# Side-chain choices for a minibinder against a DUF2190 domain

A binding site built largely from strands and loops poses a chemical problem for a helical binder: it must cover nonpolar side chains without stranding the charges and backbone groups between them. The target here was such a surface, on a DUF2190 domain-containing protein from Betaproteobacteria, and the binder was a 93-residue minibinder. Every structure and binding outcome below was computed, and none was measured.

Target sequence: MIIDKRNEFASATALNTGGAGTYNVGNVIDLSVPHDLGGDGALYLVIQADTTITAGASGTVAFQLVSDAGSALETDGSQTVHFSTGTRTVGDGIPAGTVLAAVQLPMEGSKPYERFIGIQQVTGTAAVTAGKINAFLTPDVARWKAYDSPSQV

Starting binder: SIRRENRRLFRRMEERFEELRRRGMSPEEVYQMLRNYMIEFLRINRVYYGSPAGERLLYMLSRMFRRYVEEGMSLEEIFRIILLMFKEMAKFQ

Predicted starting complex, target first:
Amino acid sequence: MIIDKRNEFASATALNTGGAGTYNVGNVIDLSVPHDLGGDGALYLVIQADTTITAGASGTVAFQLVSDAGSALETDGSQTVHFSTGTRTVGDGIPAGTVLAAVQLPMEGSKPYERFIGIQQVTGTAAVTAGKINAFLTPDVARWKAYDSPSQV
Amino acid sequence: SIRRENRRLFRRMEERFEELRRRGMSPEEVYQMLRNYMIEFLRINRVYYGSPAGERLLYMLSRMFRRYVEEGMSLEEIFRIILLMFKEMAKFQ
Repeated sequence: MIIDKRNEFASATALNTGGAGTYNVGNVIDLSVPHDLGGDGALYLVIQADTTITAGASGTVAFQLVSDAGSALETDGSQTVHFSTGTRTVGDGIPAGTVLAAVQLPMEGSKPYERFIGIQQVTGTAAVTAGKINAFLTPDVARWKAYDSPSQV
Repeated sequence: SIRRENRRLFRRMEERFEELRRRGMSPEEVYQMLRNYMIEFLRINRVYYGSPAGERLLYMLSRMFRRYVEEGMSLEEIFRIILLMFKEMAKFQ
């Protein structure tokens, strides 16, 4: 089974435990190089908890899709944020299996994607104490009419 | 509706897992059950399982299952994690 890892940000990737702040998680994808999704151009971002995510009291986490001109994605607010899950209180734990995002990538609009794209963890209040995520790009599947073959006899 | 079909699918998954539990189950039997239900889930949600997106989701299922087994997780716990993932994915419809 061969999957193009160039469309994968994270695979059972441990979250940062450094406390409140913004952290790059997983791999950075370089949009200036070919990557093969086999689709017709519409992409979905999937982020999910691979293992239960835990944090200190009142800890929060958000995940965001960002781009930057450099491969060392900035965490100081100069990076372009294209999507955020929004802040989520960790509480008793975000269970393994939870889908944190399953969204079509925002279209070009007023914020073009820069060369390097990646996932950032935004931790609030208290540190994440455990947890791993999976994060990857996949073609838009929910509303795809371009793949007519299964509905055709 | 898609929501109603998904709810019926989740009930069938629970029923089938209980049946396997009573008969004795192996990792391969549980994996094949989960894979077959992922294919049905994709169909309900209008994804061809042979498309690139379908293949990626099936690969993710395979990788998660294999890793959970290798880490010594019980088949019941693995089933509950994967069922939660299906339910969560259905919310993004």

In the starting model, binder helix 3 lay against the target's N-terminal residues and F136, while helix 4 followed the target from P95 to A102. Each round was made from, and compared with, the best design so far. Replacements always refer to the binder.

## Round 1. Positions 45, 48 and 84

The replacements were N to Q at position 45, Y to F at position 48 and L to K at position 84. N45 grazed target V141 and A142, Y48 had no steady partner, and L84 packed against target P95 and G97. Edited this way, the binder was predicted to bind less strongly, and the set was dropped. No reliable pose emerged. A charge at the nonpolar contact of position 84 may have hurt, but it was not tested alone.

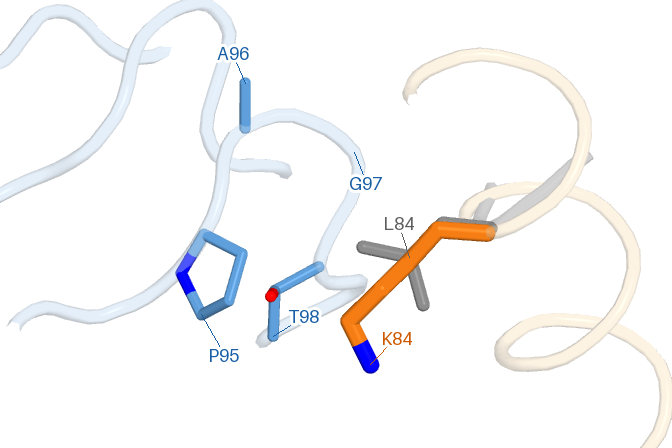
L to K at position 84 beside target P95 to T98, with the old side chain gray, the new one orange and target residues blue. In every panel, a dashed line is a polar contact in that particular model; the text goes by what most predictions agree on, which may be fewer bonds.

## Round 2. Position 89

This round changed M to I at position 89, where the helix 4 methionine just reached target V99. With isoleucine, predicted binding weakened, so methionine stayed. The model could not place the variant confidently. Isoleucine branches close to the backbone, which may have suited this helical position poorly.

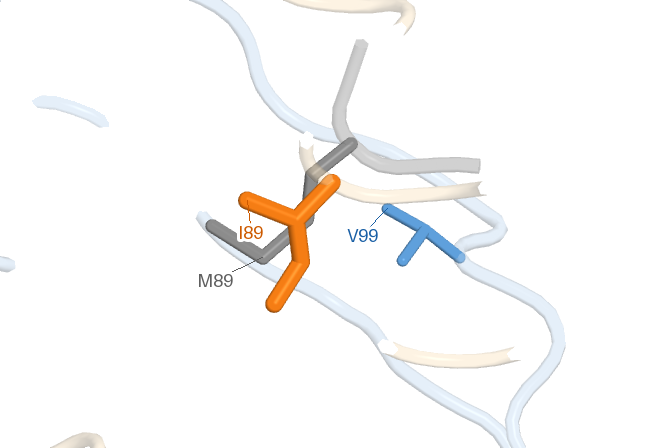
M to I at position 89, beside target V99.

## Round 3. Positions 56, 60 and 88

The replacements were R to N at position 56, M to Q at position 60 and E to H at position 88. R56 hydrogen-bonded to the target's D4 backbone and lay on F136, M60 covered target Q48 and F136, and E88 rested on target T98 and V99. In their presence, modelled binding appeared greatly diminished, and none was kept. The pose was uncertain, and with both contact helices altered, no single replacement could be blamed.

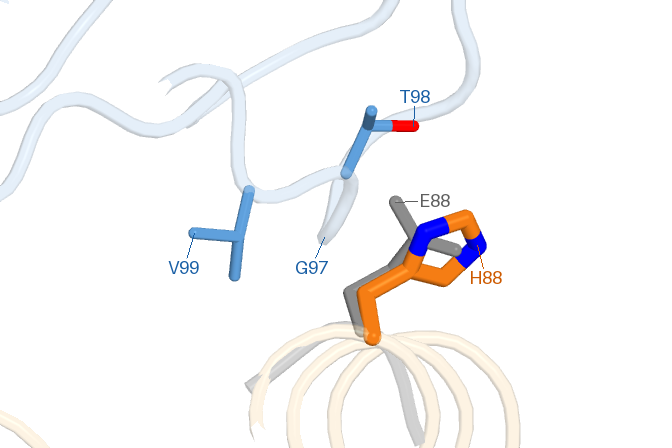
E to H at position 88, laid onto the earlier pose near target G97, T98 and V99.

## Round 4. Position 89

The methionine at the edge of target V99 was changed again, M to L at position 89. This binder was predicted to bind much more strongly and became the best design so far.

L89 packed properly against V99. Binder F92 also reached target V103, and binder A53 gained packing and a backbone hydrogen bond with target T138, although binder V47 left target V141. Leucine and isoleucine are isomers, so shape probably mattered more than hydrophobicity: leucine branches farther out and fits helices more readily.

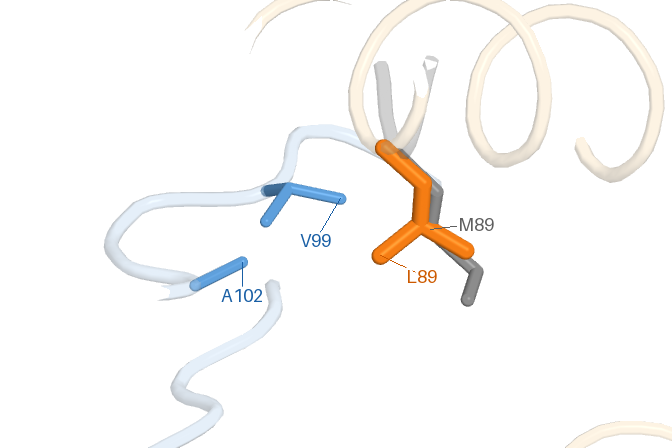
M to L at position 89, with target V99 and A102.

## Round 5. Position 59

The replacement was Y to R at position 59, whose ring lay on target M1 and I3. With arginine, predicted binding weakened sharply, and tyrosine was retained. R59 found no steady partner, binder A53 lost target T138, and binder R56 lost a salt bridge to target E8. In this setting, the ring may have steadied the neighboring contacts along helix 3.

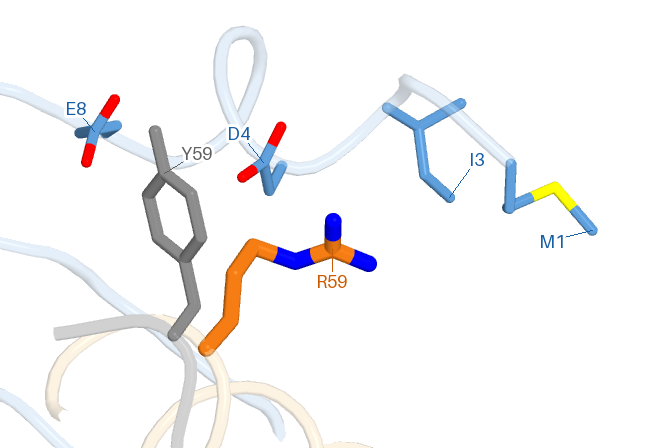
Y to R at position 59, with target M1, I3, D4 and E8.

## Round 6. Position 48

This round changed Y to V at position 48, a loop residue without a lasting target contact. In the presence of valine, modelled binding appeared diminished, and it was not adopted. V48 only brushed target R143, while binder M60 lost its packing on target Q48 and N134. The local contacts did not explain that distant loss.

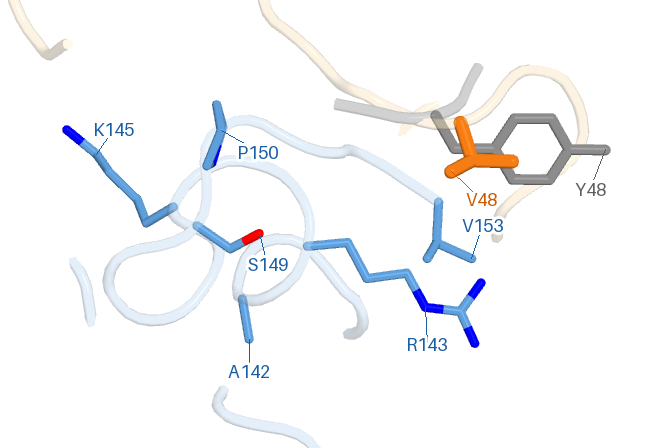
Y to V at position 48, near target A142, R143 and K145.

## Round 7. Position 56

The replacement was R to E at position 56. The arginine bonded to the target's D4 backbone, paired with E8 and packed on F136. The edited binder was predicted to bind far less strongly and was set aside.

The pose shifted, leaving E56 against target I3 and T138. Binder A53 lost its hydrogen bond to T138, Y59 left target M1, and M60 left target N134. A negative charge near the acidic D4 and E8 plausibly pushed the helix out of place.

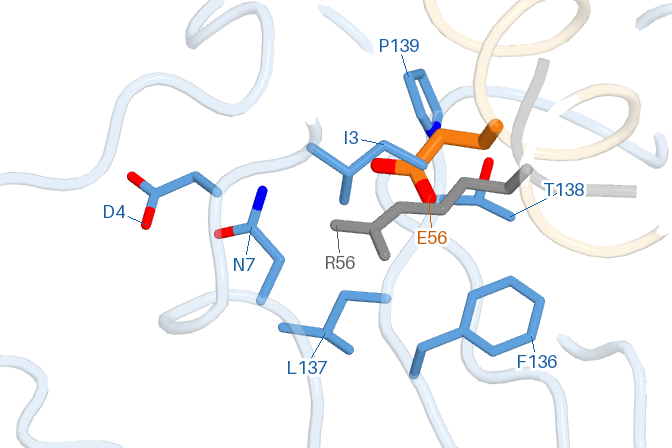
R to E at position 56, with target I3, D4, F136 and T138.

## Round 8. Positions 39, 47 and 92

The replacements were I to V at position 39, V to L at position 47 and F to L at position 92. I39 had no steady target contact, V47 touched target A142, and F92 spanned target V99 and A101 to V103. With these together, predicted binding fell steeply, and all were discarded. No dependable pose remained. Losing the broad ring at 92 was a plausible cause, though not an isolated one.

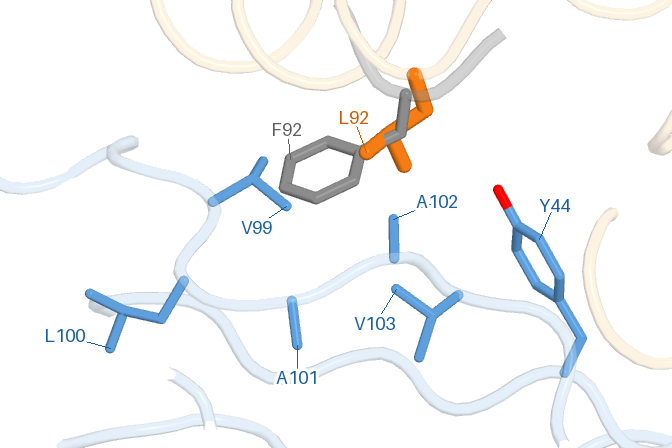
F to L at position 92, laid onto the earlier pose beside target Y44 and V99 to V103.

## Round 9. Position 67

This round changed R to Y at position 67. The arginine packed on target A12 and formed a salt bridge with D50, though it also sat near the positive K132. With tyrosine present, modelled binding appeared much diminished, so arginine stayed. The variant could not be positioned with confidence. Pairing with D50 probably outweighed any repulsion from K132.

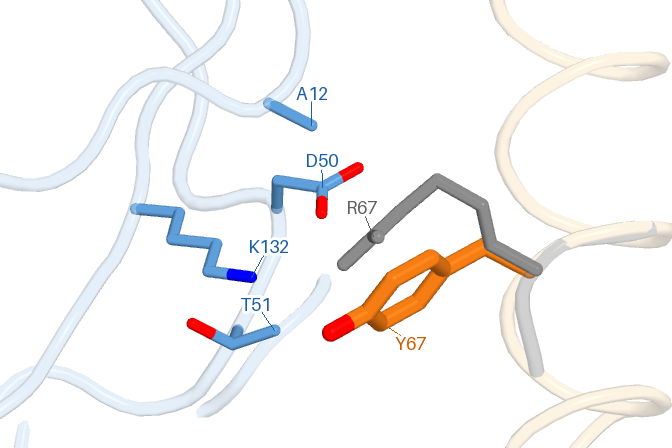
R to Y at position 67, laid onto the earlier pose near target A12, D50 and K132.

## Round 10. Position 88

The replacement was E to R at position 88, where glutamate lay on target T98 and V99 and hydrogen-bonded to the V99 backbone. This binder was predicted to bind far less strongly and was not carried forward. Its pose was unresolved. A carboxylate can accept a hydrogen bond from a backbone NH, which arginine's side chain cannot, and the target's own R88 nearby may have repelled the new charge.

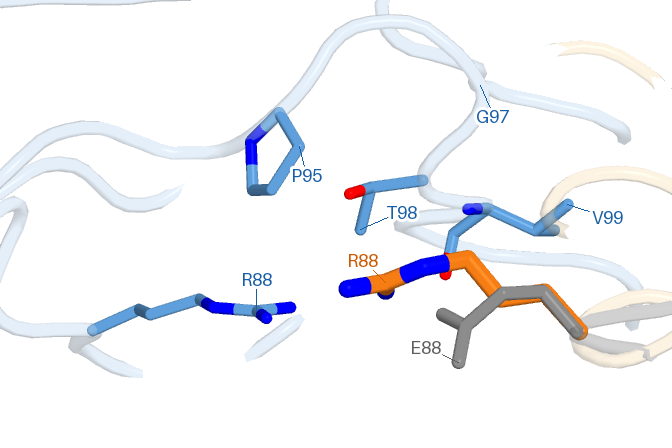
E to R at position 88, laid onto the earlier pose near target R88, T98 and V99.

## Round 11. Positions 56, 59 and 92

The replacements were R to S at position 56, Y to R at position 59 and F to W at position 92. R56 engaged target D4, E8 and F136, Y59 covered target M1 and I3, and F92 lay along target V99 and A101 to V103. With this set, predicted binding improved, giving a new best design so far.

W92 kept the old packing, added target L100 and hydrogen-bonded to the V99 backbone. S56 still touched F136, while R59 barely reached D4. Binder A53 moved from target T138 to Y44, and binder R63 lost its bond to target S11. Tryptophan's larger ring and NH donor offered a likely explanation, but the gain belonged to the set. R59 had been costly alone, so its effect was either offset or dependent on its neighbors.

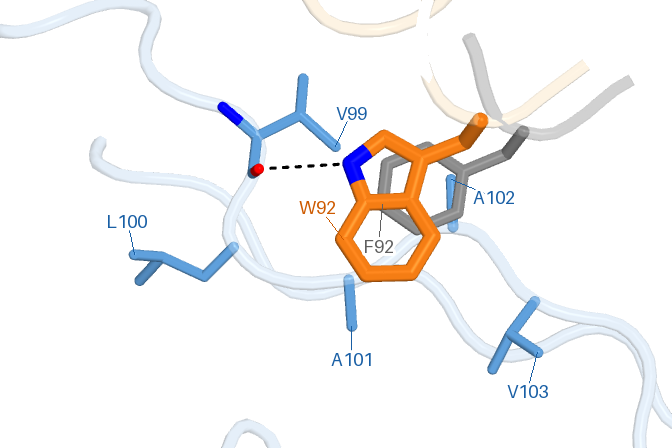
F to W at position 92, along target V99 to V103.

## Round 12. Position 53

This round changed A to Y at position 53, where the helix 3 alanine touched target Y44. In the presence of tyrosine, modelled binding appeared enhanced, and the replacement was carried forward. The pose shifted, and Y53 packed against target Y44, V46 and F136. The ring probably covered an aromatic and aliphatic patch that a methyl group had left largely open.

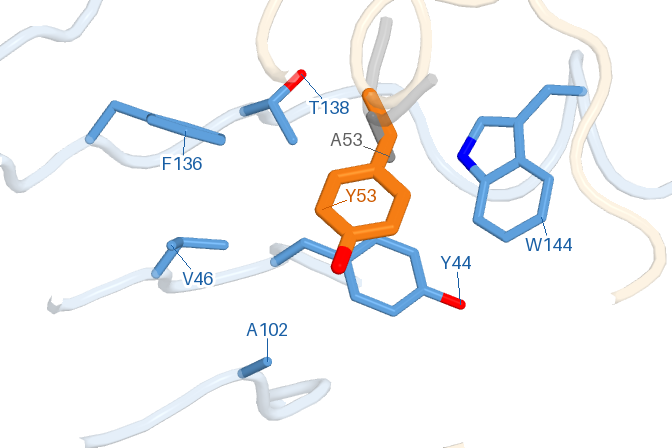
A to Y at position 53, with target Y44, V46 and F136.

## Round 13. Position 60

The replacement was M to S at position 60, whose side chain stretched across target Q48, N134 and F136. The edited binder was predicted to bind much less strongly, so methionine remained. No trustworthy pose was found. Serine was probably too short and polar to fill the space over these strands.

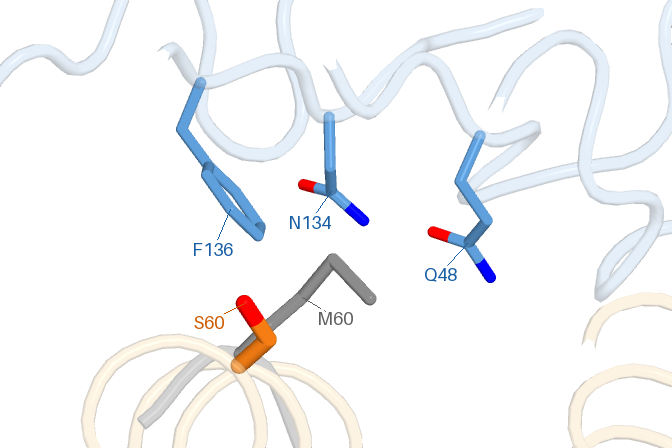
M to S at position 60, laid onto the earlier pose over target Q48, N134 and F136.

## Round 14. Positions 57, 60 and 88

The replacements were L to Y at position 57, M to V at position 60 and E to N at position 88. L57 packed on target F136, M60 on Q48, N134 and F136, and E88 held target T98 and V99. With these changes, predicted binding weakened greatly, and they were dropped.

The binder took a different pose, with Y57 at target M107, K111 and P112, V60 at P112, and N88 at L31, V33 and H35. These new contacts probably reflected loss of the original fit, though the replacements' shares could not be separated.

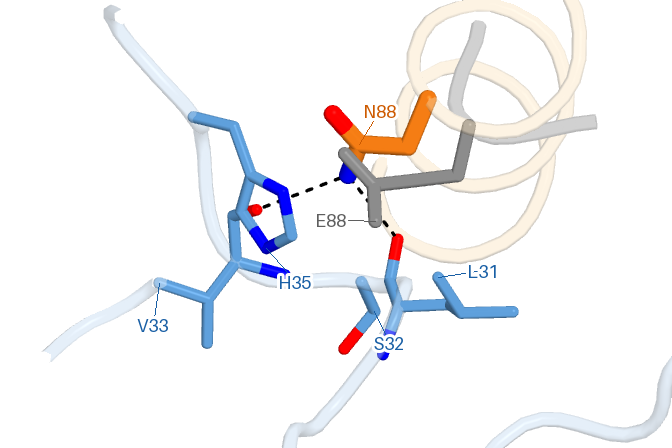
E to N at position 88, with the old binder laid onto the new pose near target L31 to V33 and H35.

## Round 15. Position 59

This round changed R to E at position 59, where arginine now only skimmed target E8. In the presence of glutamate, modelled binding appeared essentially unaffected, and R59 was kept. E59 packed against target R6 and formed a salt bridge with it. Such a peripheral ion pair may earn little beyond the cost of displacing water.

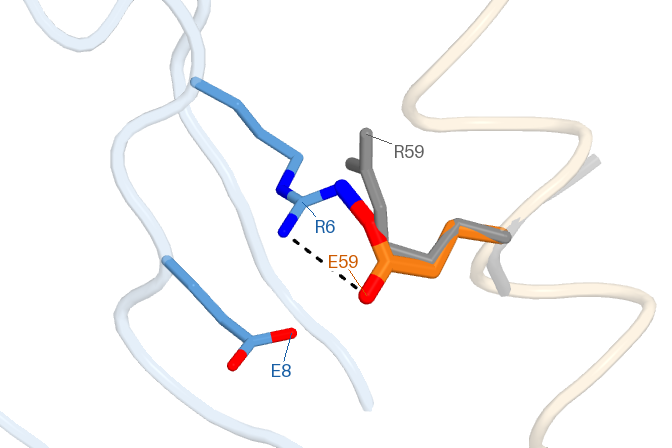
R to E at position 59, with target R6 and E8.

## Round 16. Position 46

The replacement was R to H at position 46, a loop residue resting on target D148. This binder was predicted to bind about as strongly, and the best design so far stood. H46 made no lasting contact, suggesting that the arginine's packing had contributed little.

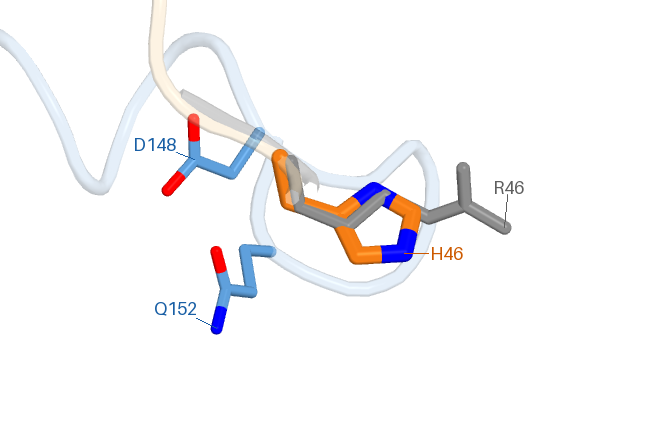
R to H at position 46, near target D148 and Q152.

## Round 17. Position 85

This round changed M to Q at position 85, which lay against target G97 from helix 4. With glutamine, predicted binding dropped sharply, and methionine was retained. The model gave no firm pose. Since the side chains are similar in length, the likely problem was burying a polar amide against the target's loop.

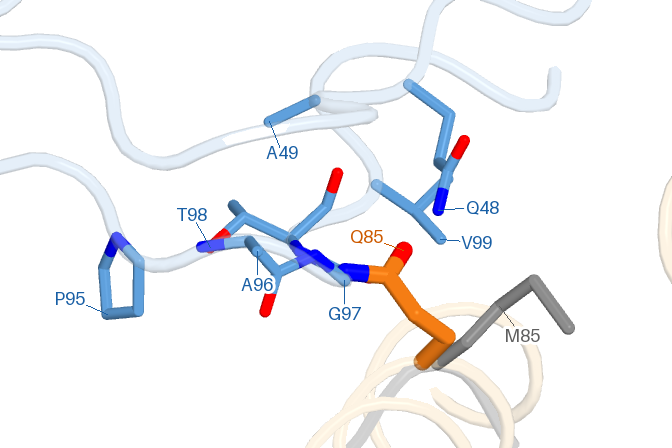
M to Q at position 85, laid onto the earlier pose near target Q48, A49 and P95 to V99.

## Round 18. Position 46

The replacement was R to G at position 46, removing the side chain that touched target D148. With glycine present, modelled binding appeared about unchanged, and arginine stayed. G46 had no steady contact. As with histidine, the result suggested that this side chain was dispensable.

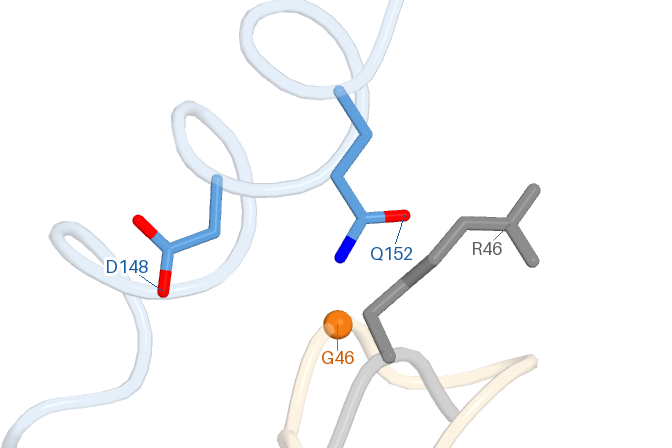
R to G at position 46, near target D148 and Q152.

## What the predictions favor at this site

The best design overall came from round 12 and carried Y53, S56, R59, L89 and W92. It had a confidently modelled interface and was predicted to bind far more strongly than the starting binder.

Final binder: SIRRENRRLFRRMEERFEELRRRGMSPEEVYQMLRNYMIEFLRINRVYYGSPYGESLLRMLSRMFRRYVEEGMSLEEIFRIILLMFKELAKWQ

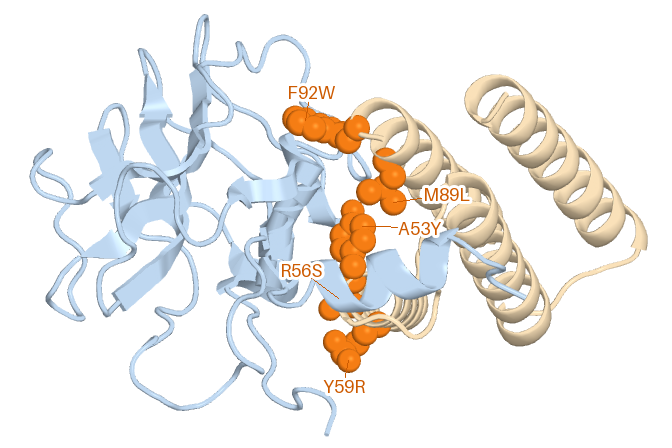
The final complex, with the target pale blue, the binder pale orange and side chains that differ from the start as orange spheres.

Along target P95 to V103, the predictions favored a largely nonpolar face on binder helix 4: methionine at 85, leucine at 89 and a large aromatic at 92, where tryptophan was supported only in combination. I81 and L84 completed this face, though neither was varied alone. Glutamate at 88 supplied a hydrogen bond to the target's V99 backbone.

On binder helix 3, they favored tyrosine at 53 and methionine at 60, flanking target F136, and arginine at 67 to pair with target D50. Binder position 46 was tolerant, and 59 accepted either charge once S56, W92 and Y53 were in place.

The predictions argued against glutamate at binder position 56, arginine at 88, isoleucine at 89, tyrosine at 67 and polar substitutes for M60 or M85. They also disfavored valine at 48, even though the original tyrosine made no steady contact with the target.